A minibinder interface on ribosome-binding factor A

The surface that the binder covers on ribosome-binding factor A from Bradymonadales consists mainly of one helix and the loop that follows it, with a mixture of nonpolar and charged side chains. The binder is a helical protein of 79 residues. All structures and outcomes described here are computational predictions, and none has been checked by experiment.

Target sequence: MAHSKRGYKRSTRVAQQLHEVIAMLLLSDVDDPRVQKVQVISVEVSPDLTNAKIFYVMLDQREADPKTQAGLERIEGYLKHEIGKQLDLRYMPHLTFIYDESVERGRHMDELLSNLDIPEEDV

Starting binder sequence: SMLEEVKRVIRETLKENLPKLSYEALEAGDDEELKKIARLLKKNMSKDQMKVAKEILAKGGIRAVRRLIVKQFKKVLNQ

Each step makes one mutation in the parent sequence, meaning the best binder so far.

The first step, L57Y in binder helix 4, is estimated to diminish binding. Leu57 rests against target Ala23, Met24 and Leu27, whereas the tyrosine variant cannot be placed reliably. This nonpolar patch probably has difficulty accommodating a larger ring with a polar tip, and leucine stays.

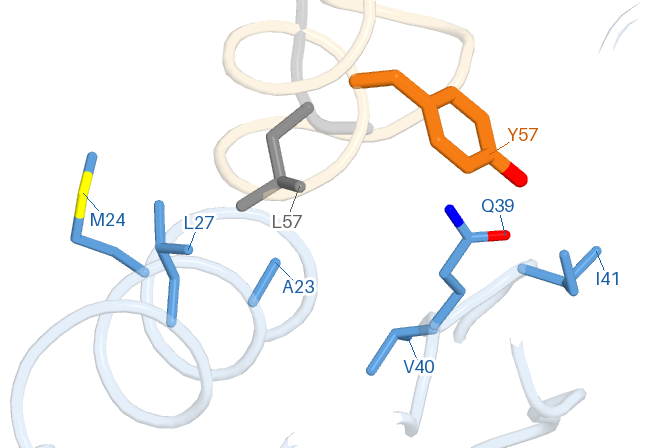
L57Y beside target Ala23, Met24, Leu27, Gln39, Val40 and Ile41, with the old side chain gray, the new one orange and target residues blue. The close-ups each come from a single predicted structure, whose polar contacts are dashed; the discussion ignores those that don't recur across predictions.

For K35H, in helix 3, the predicted direction of binding is downward. Lys35 donates hydrogen bonds to the target backbone at Leu26, Leu27 and Val30 and lies against target Gln36. Histidine yields no dependable binding geometry, perhaps because it is shorter and mostly uncharged.

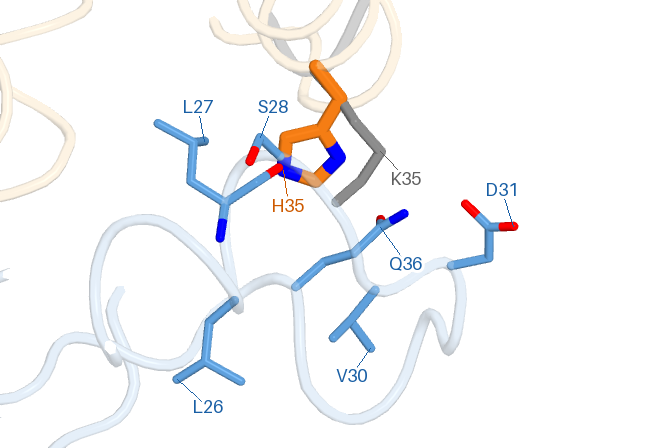
K35H overlaid on the parent pose, with target Leu26, Leu27, Val30 and Gln36.

If K35L is made instead, the parent sequence is expected to remain the better binder. The variant again has no well-defined placement. Leucine can imitate the hydrocarbon stem of lysine, but its side chain cannot donate hydrogen bonds, which suggests that the amino group matters here.

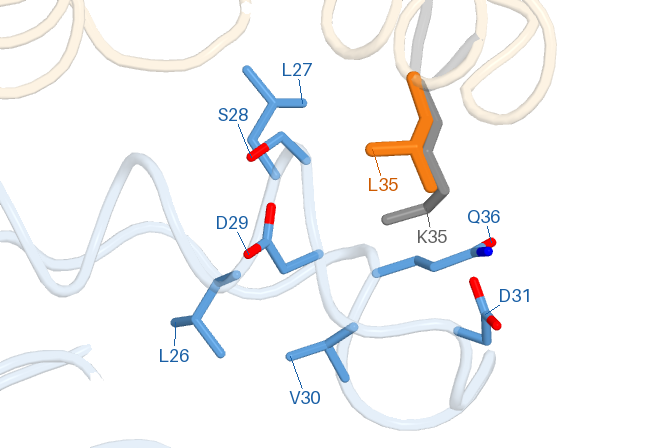
K35L overlaid on the parent pose, with target Leu26, Leu27, Val30 and Gln36.

The binder with A53F, in helix 4, is predicted to outbind the parent sequence by a wide margin. Ala53 only grazes target Met24, while phenylalanine packs against it, plausibly filling a nonpolar gap. Elsewhere, backbone hydrogen bonds form from binder Ala58 to target His19 and from binder Ile62 to target Gln39, and binder Lys54 loses its hydrogen bond to target Gln86. A53F is carried forward.

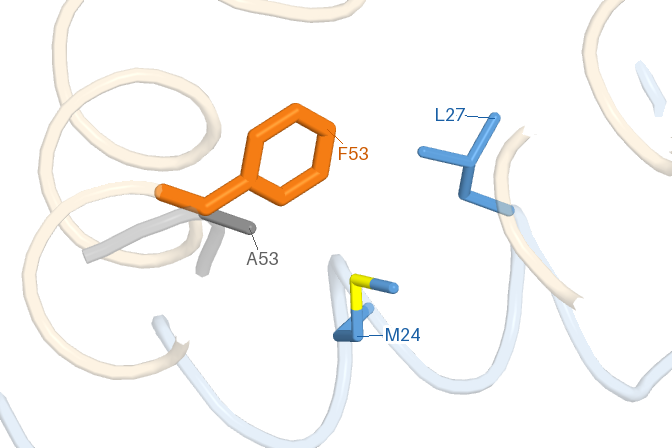
A53F with target Met24 and Leu27.

After K42G, in helix 3, the modelled interface is much less stable. Lys42 forms a salt bridge with target Asp29, and the glycine variant has no reliable bound arrangement. Glycine both removes the charge and tends to loosen helices, so either effect could be responsible.

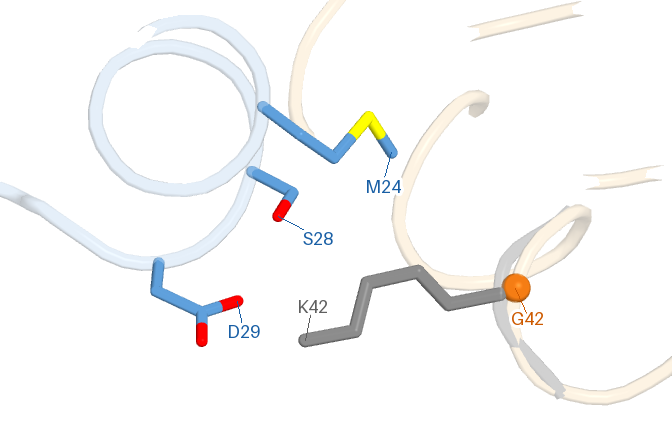
K42G superimposed on the parent pose, with target Met24, Ser28 and Asp29.

Introduced into helix 4, A58G severely compromises predicted affinity. Glycine keeps the backbone hydrogen bond to target His19 but gives up the packing of alanine against target His19 and Glu20. The bond between binder Ile62 and target Gln39 also disappears. Even a methyl group seems to count here, through close packing, helix stability or both.

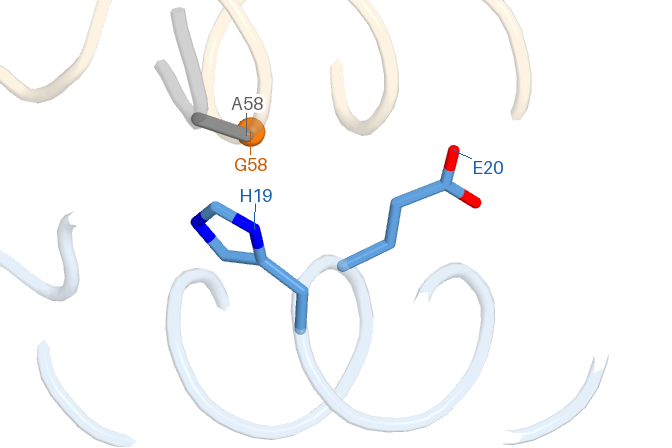
A58G with target His19 and Glu20.

K7F, in helix 1, is estimated to reduce binding sharply. In the parent sequence Lys7 lies against Glu121 in the acidic tail of the target, whereas phenylalanine only brushes target Pro119. A flexible, positive side chain probably suits this tail better than an aromatic ring.

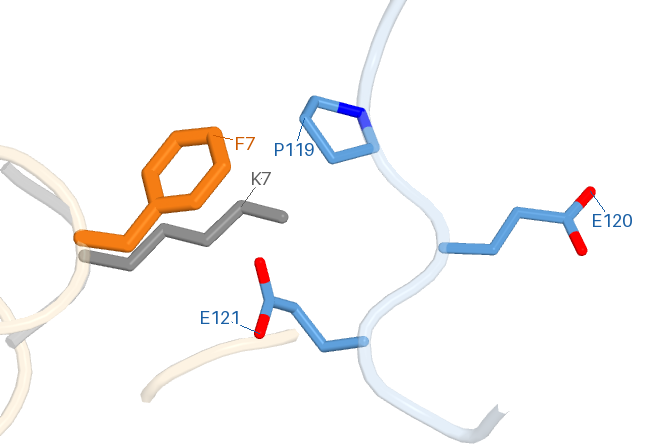
K7F with target Pro119, Glu120 and Glu121.

With F53I, in helix 4, predicted binding moves steeply downward. Isoleucine scarcely reaches target Met24, against which Phe53 packs. The backbone hydrogen bonds to target His19 and Gln39 vanish, and the bond from binder Lys54 to target Gln86 returns, restoring the pattern seen with alanine. Nonpolar character alone thus appears insufficient without the reach of the ring.

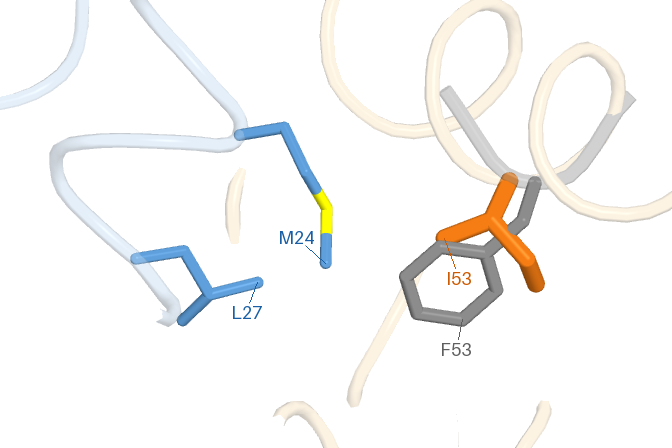
F53I with target Met24 and Leu27.

If L57K is made in helix 4, the parent sequence is expected to be by far the better binder. Where leucine covers target Ala23, Met24 and Leu27, lysine gives no trustworthy complex. The likely cost is that of burying a charge against a nonpolar surface.

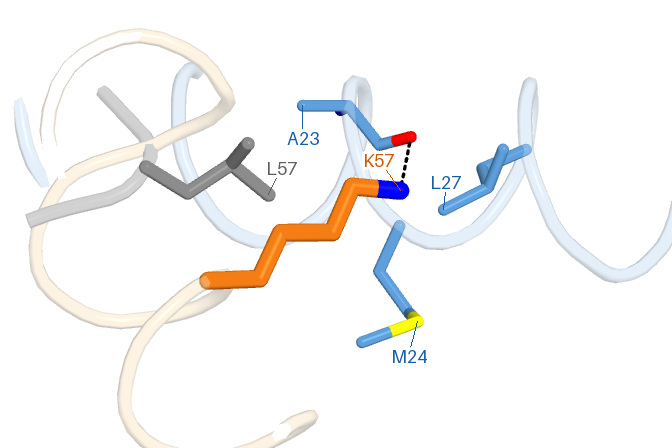
L57K with target Ala23, Met24 and Leu27.

The binder with K71E, in helix 5, is predicted to outbind the parent sequence. Lys71 makes only glancing contact with target Glu120, and the glutamate has no persistent partner on the target. These contacts do not explain the improvement. K71E joins A53F in the parent sequence.

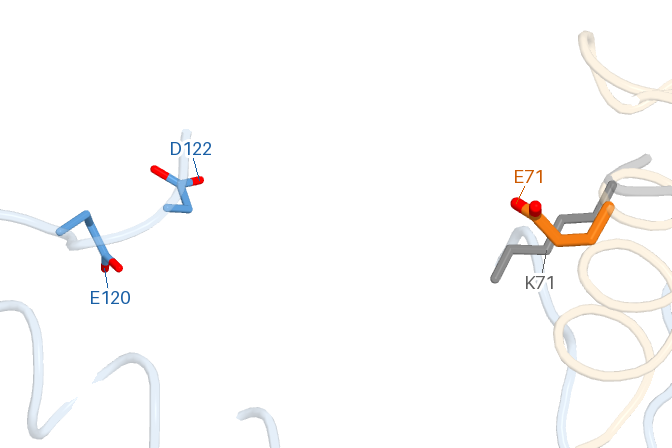
K71E with target Glu120 and Asp122.

After L34F, in helix 3, the interface is computed to be far less stable. Both side chains pack against target Leu27, but with phenylalanine the binder shifts and its Lys35 gains a hydrogen bond to target Gln36. The bulkier ring may push the binder out of a better overall fit, for which the new bond does not compensate.

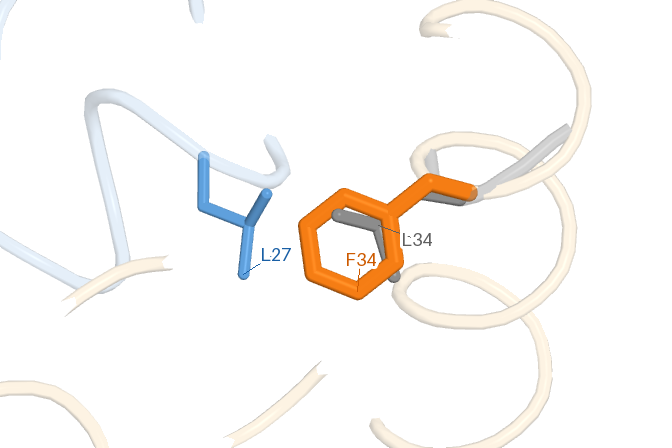
L34F with target Leu27, the parent binder overlaid on the new pose.

Introduced again, now alongside Glu71, K42G greatly compromises predicted affinity. The salt bridge from binder Lys42 to target Asp29 is removed, and once more the variant cannot be positioned with confidence. The preference for lysine over glycine holds in both backgrounds.

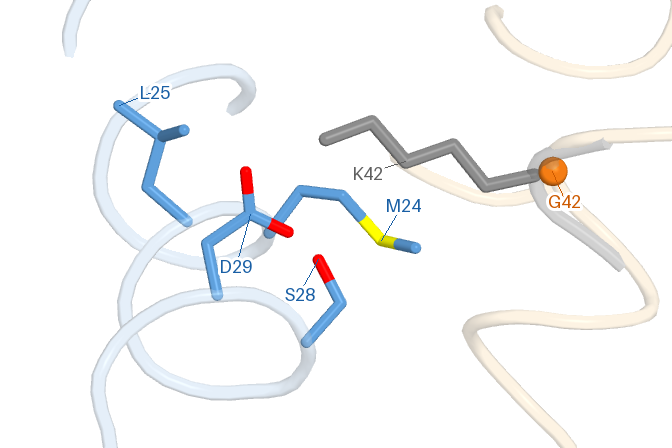
K42G superimposed on the parent pose, with target Met24, Leu25, Ser28 and Asp29.

K35T, in helix 3, is estimated to weaken binding greatly. In this parent sequence Lys35 hydrogen-bonds to the backbone of target Leu27 and Val30, while threonine leaves the placement uncertain. Its hydroxyl can donate a hydrogen bond, but like histidine and leucine it lacks the length and steady positive charge that this site seems to need.

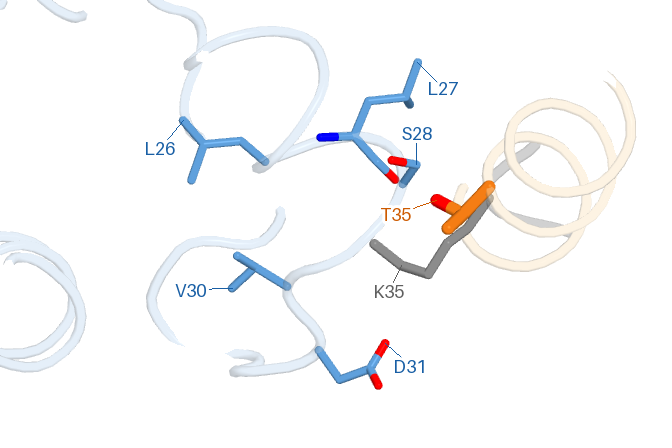
K35T overlaid on the parent pose, with target Leu26, Leu27 and Val30.

For D31M, in helix 3, the predicted direction of binding is upward. Binder Asp31 both touches target Lys37 and forms a salt bridge with it, and methionine keeps only the packing. Nearby, binder Lys35 gains a hydrogen bond to the backbone of target Leu26 and contacts with target Leu27 and Gln36. Methionine may suit the hydrocarbon stem of the target lysine while letting helix 3 sit more snugly, outweighing an exposed charge pair. D31M is carried forward.

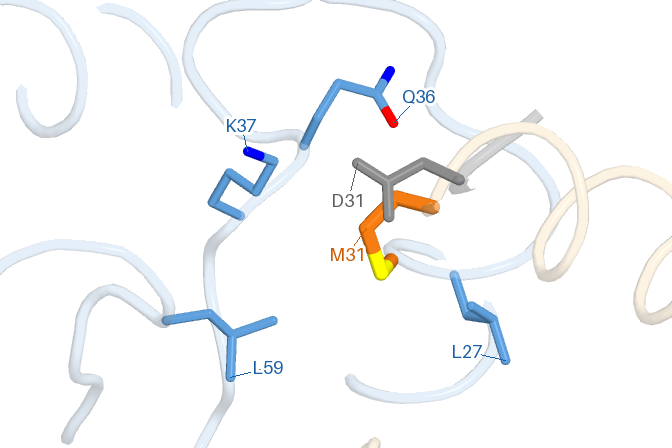
D31M with target Leu27, Gln36, Lys37 and Leu59.

If L57N is made in helix 4, the parent sequence is expected to remain the stronger binder. Asparagine exchanges packing against target Ala23, Met24 and Leu27 for a hydrogen bond to the Ala23 backbone. The binder shifts, bringing its Met31, Ala38 and Ile62 against target Gln36, Ser28 and Lys37, respectively. Meanwhile binder Lys54 leaves target Glu20, and binder Ile62 loses its bond to target Gln39. As with tyrosine and lysine, a polar group seems a poor replacement for a fitted nonpolar one.

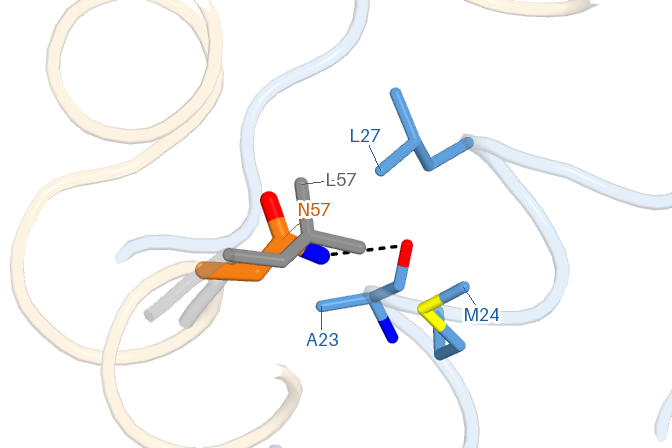
L57N with target Ala23, Met24 and Leu27.

The binder with I62R, in helix 5, is predicted to roughly match the parent sequence. Ile62 rests on target Leu59 and makes a backbone hydrogen bond to target Gln39, whereas arginine lies against target Leu27 and bonds to the backbone of target Gln36. Binder Lys35 loses its bond to target Leu26 and its packing against target Leu27 and Gln36. Gains and losses apparently cancel, and isoleucine stays.

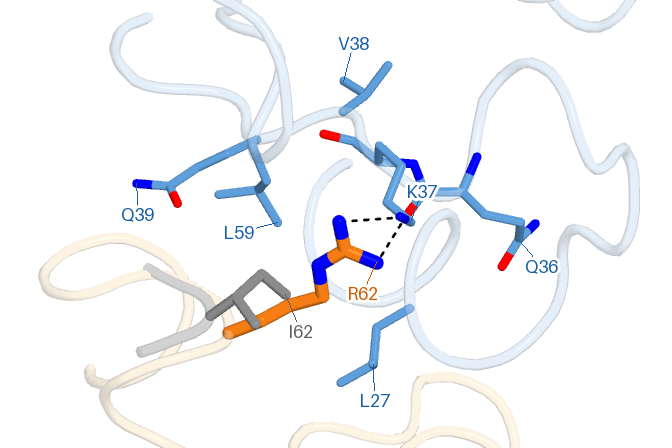
I62R with target Leu27, Gln36, Gln39 and Leu59.

The best design in the series carries A53F, K71E and D31M. It is predicted to bind far better than the starting sequence, and its interface is modelled with confidence.

Final binder sequence: SMLEEVKRVIRETLKENLPKLSYEALEAGDMEELKKIARLLKKNMSKDQMKVFKEILAKGGIRAVRRLIVEQFKKVLNQ

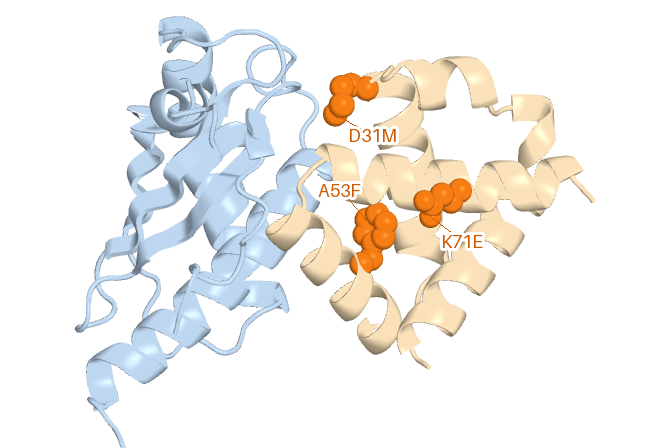
The final complex, with the target pale blue, the binder pale orange and the side chains introduced by D31M, A53F and K71E as orange spheres.

Taken together, the predictions favor a binder whose helices 3 and 4 cover target Ala23, Met24 and Leu27 with nonpolar side chains of closely matched size. On the binder this means phenylalanine at 53, where alanine and isoleucine fall short, and leucine at 34 and 57, where aromatic replacements fare worse. Beside this core, they favor binder Ala58 against target His19 and Glu20, and binder Met31 against target Lys37.

The predictions also favor lysine at binder position 35 for the target backbone around Leu26 and Leu27, at 42 for target Asp29, and at 7, which can reach the acidic tail. Binder position 62 accepts isoleucine or arginine, and glutamate is preferred to lysine at 71 without an evident contact. The changes to avoid are glycine at 42 or 58, a polar or charged group at 57, phenylalanine at 7 or 34, and a shorter, uncharged side chain at 35.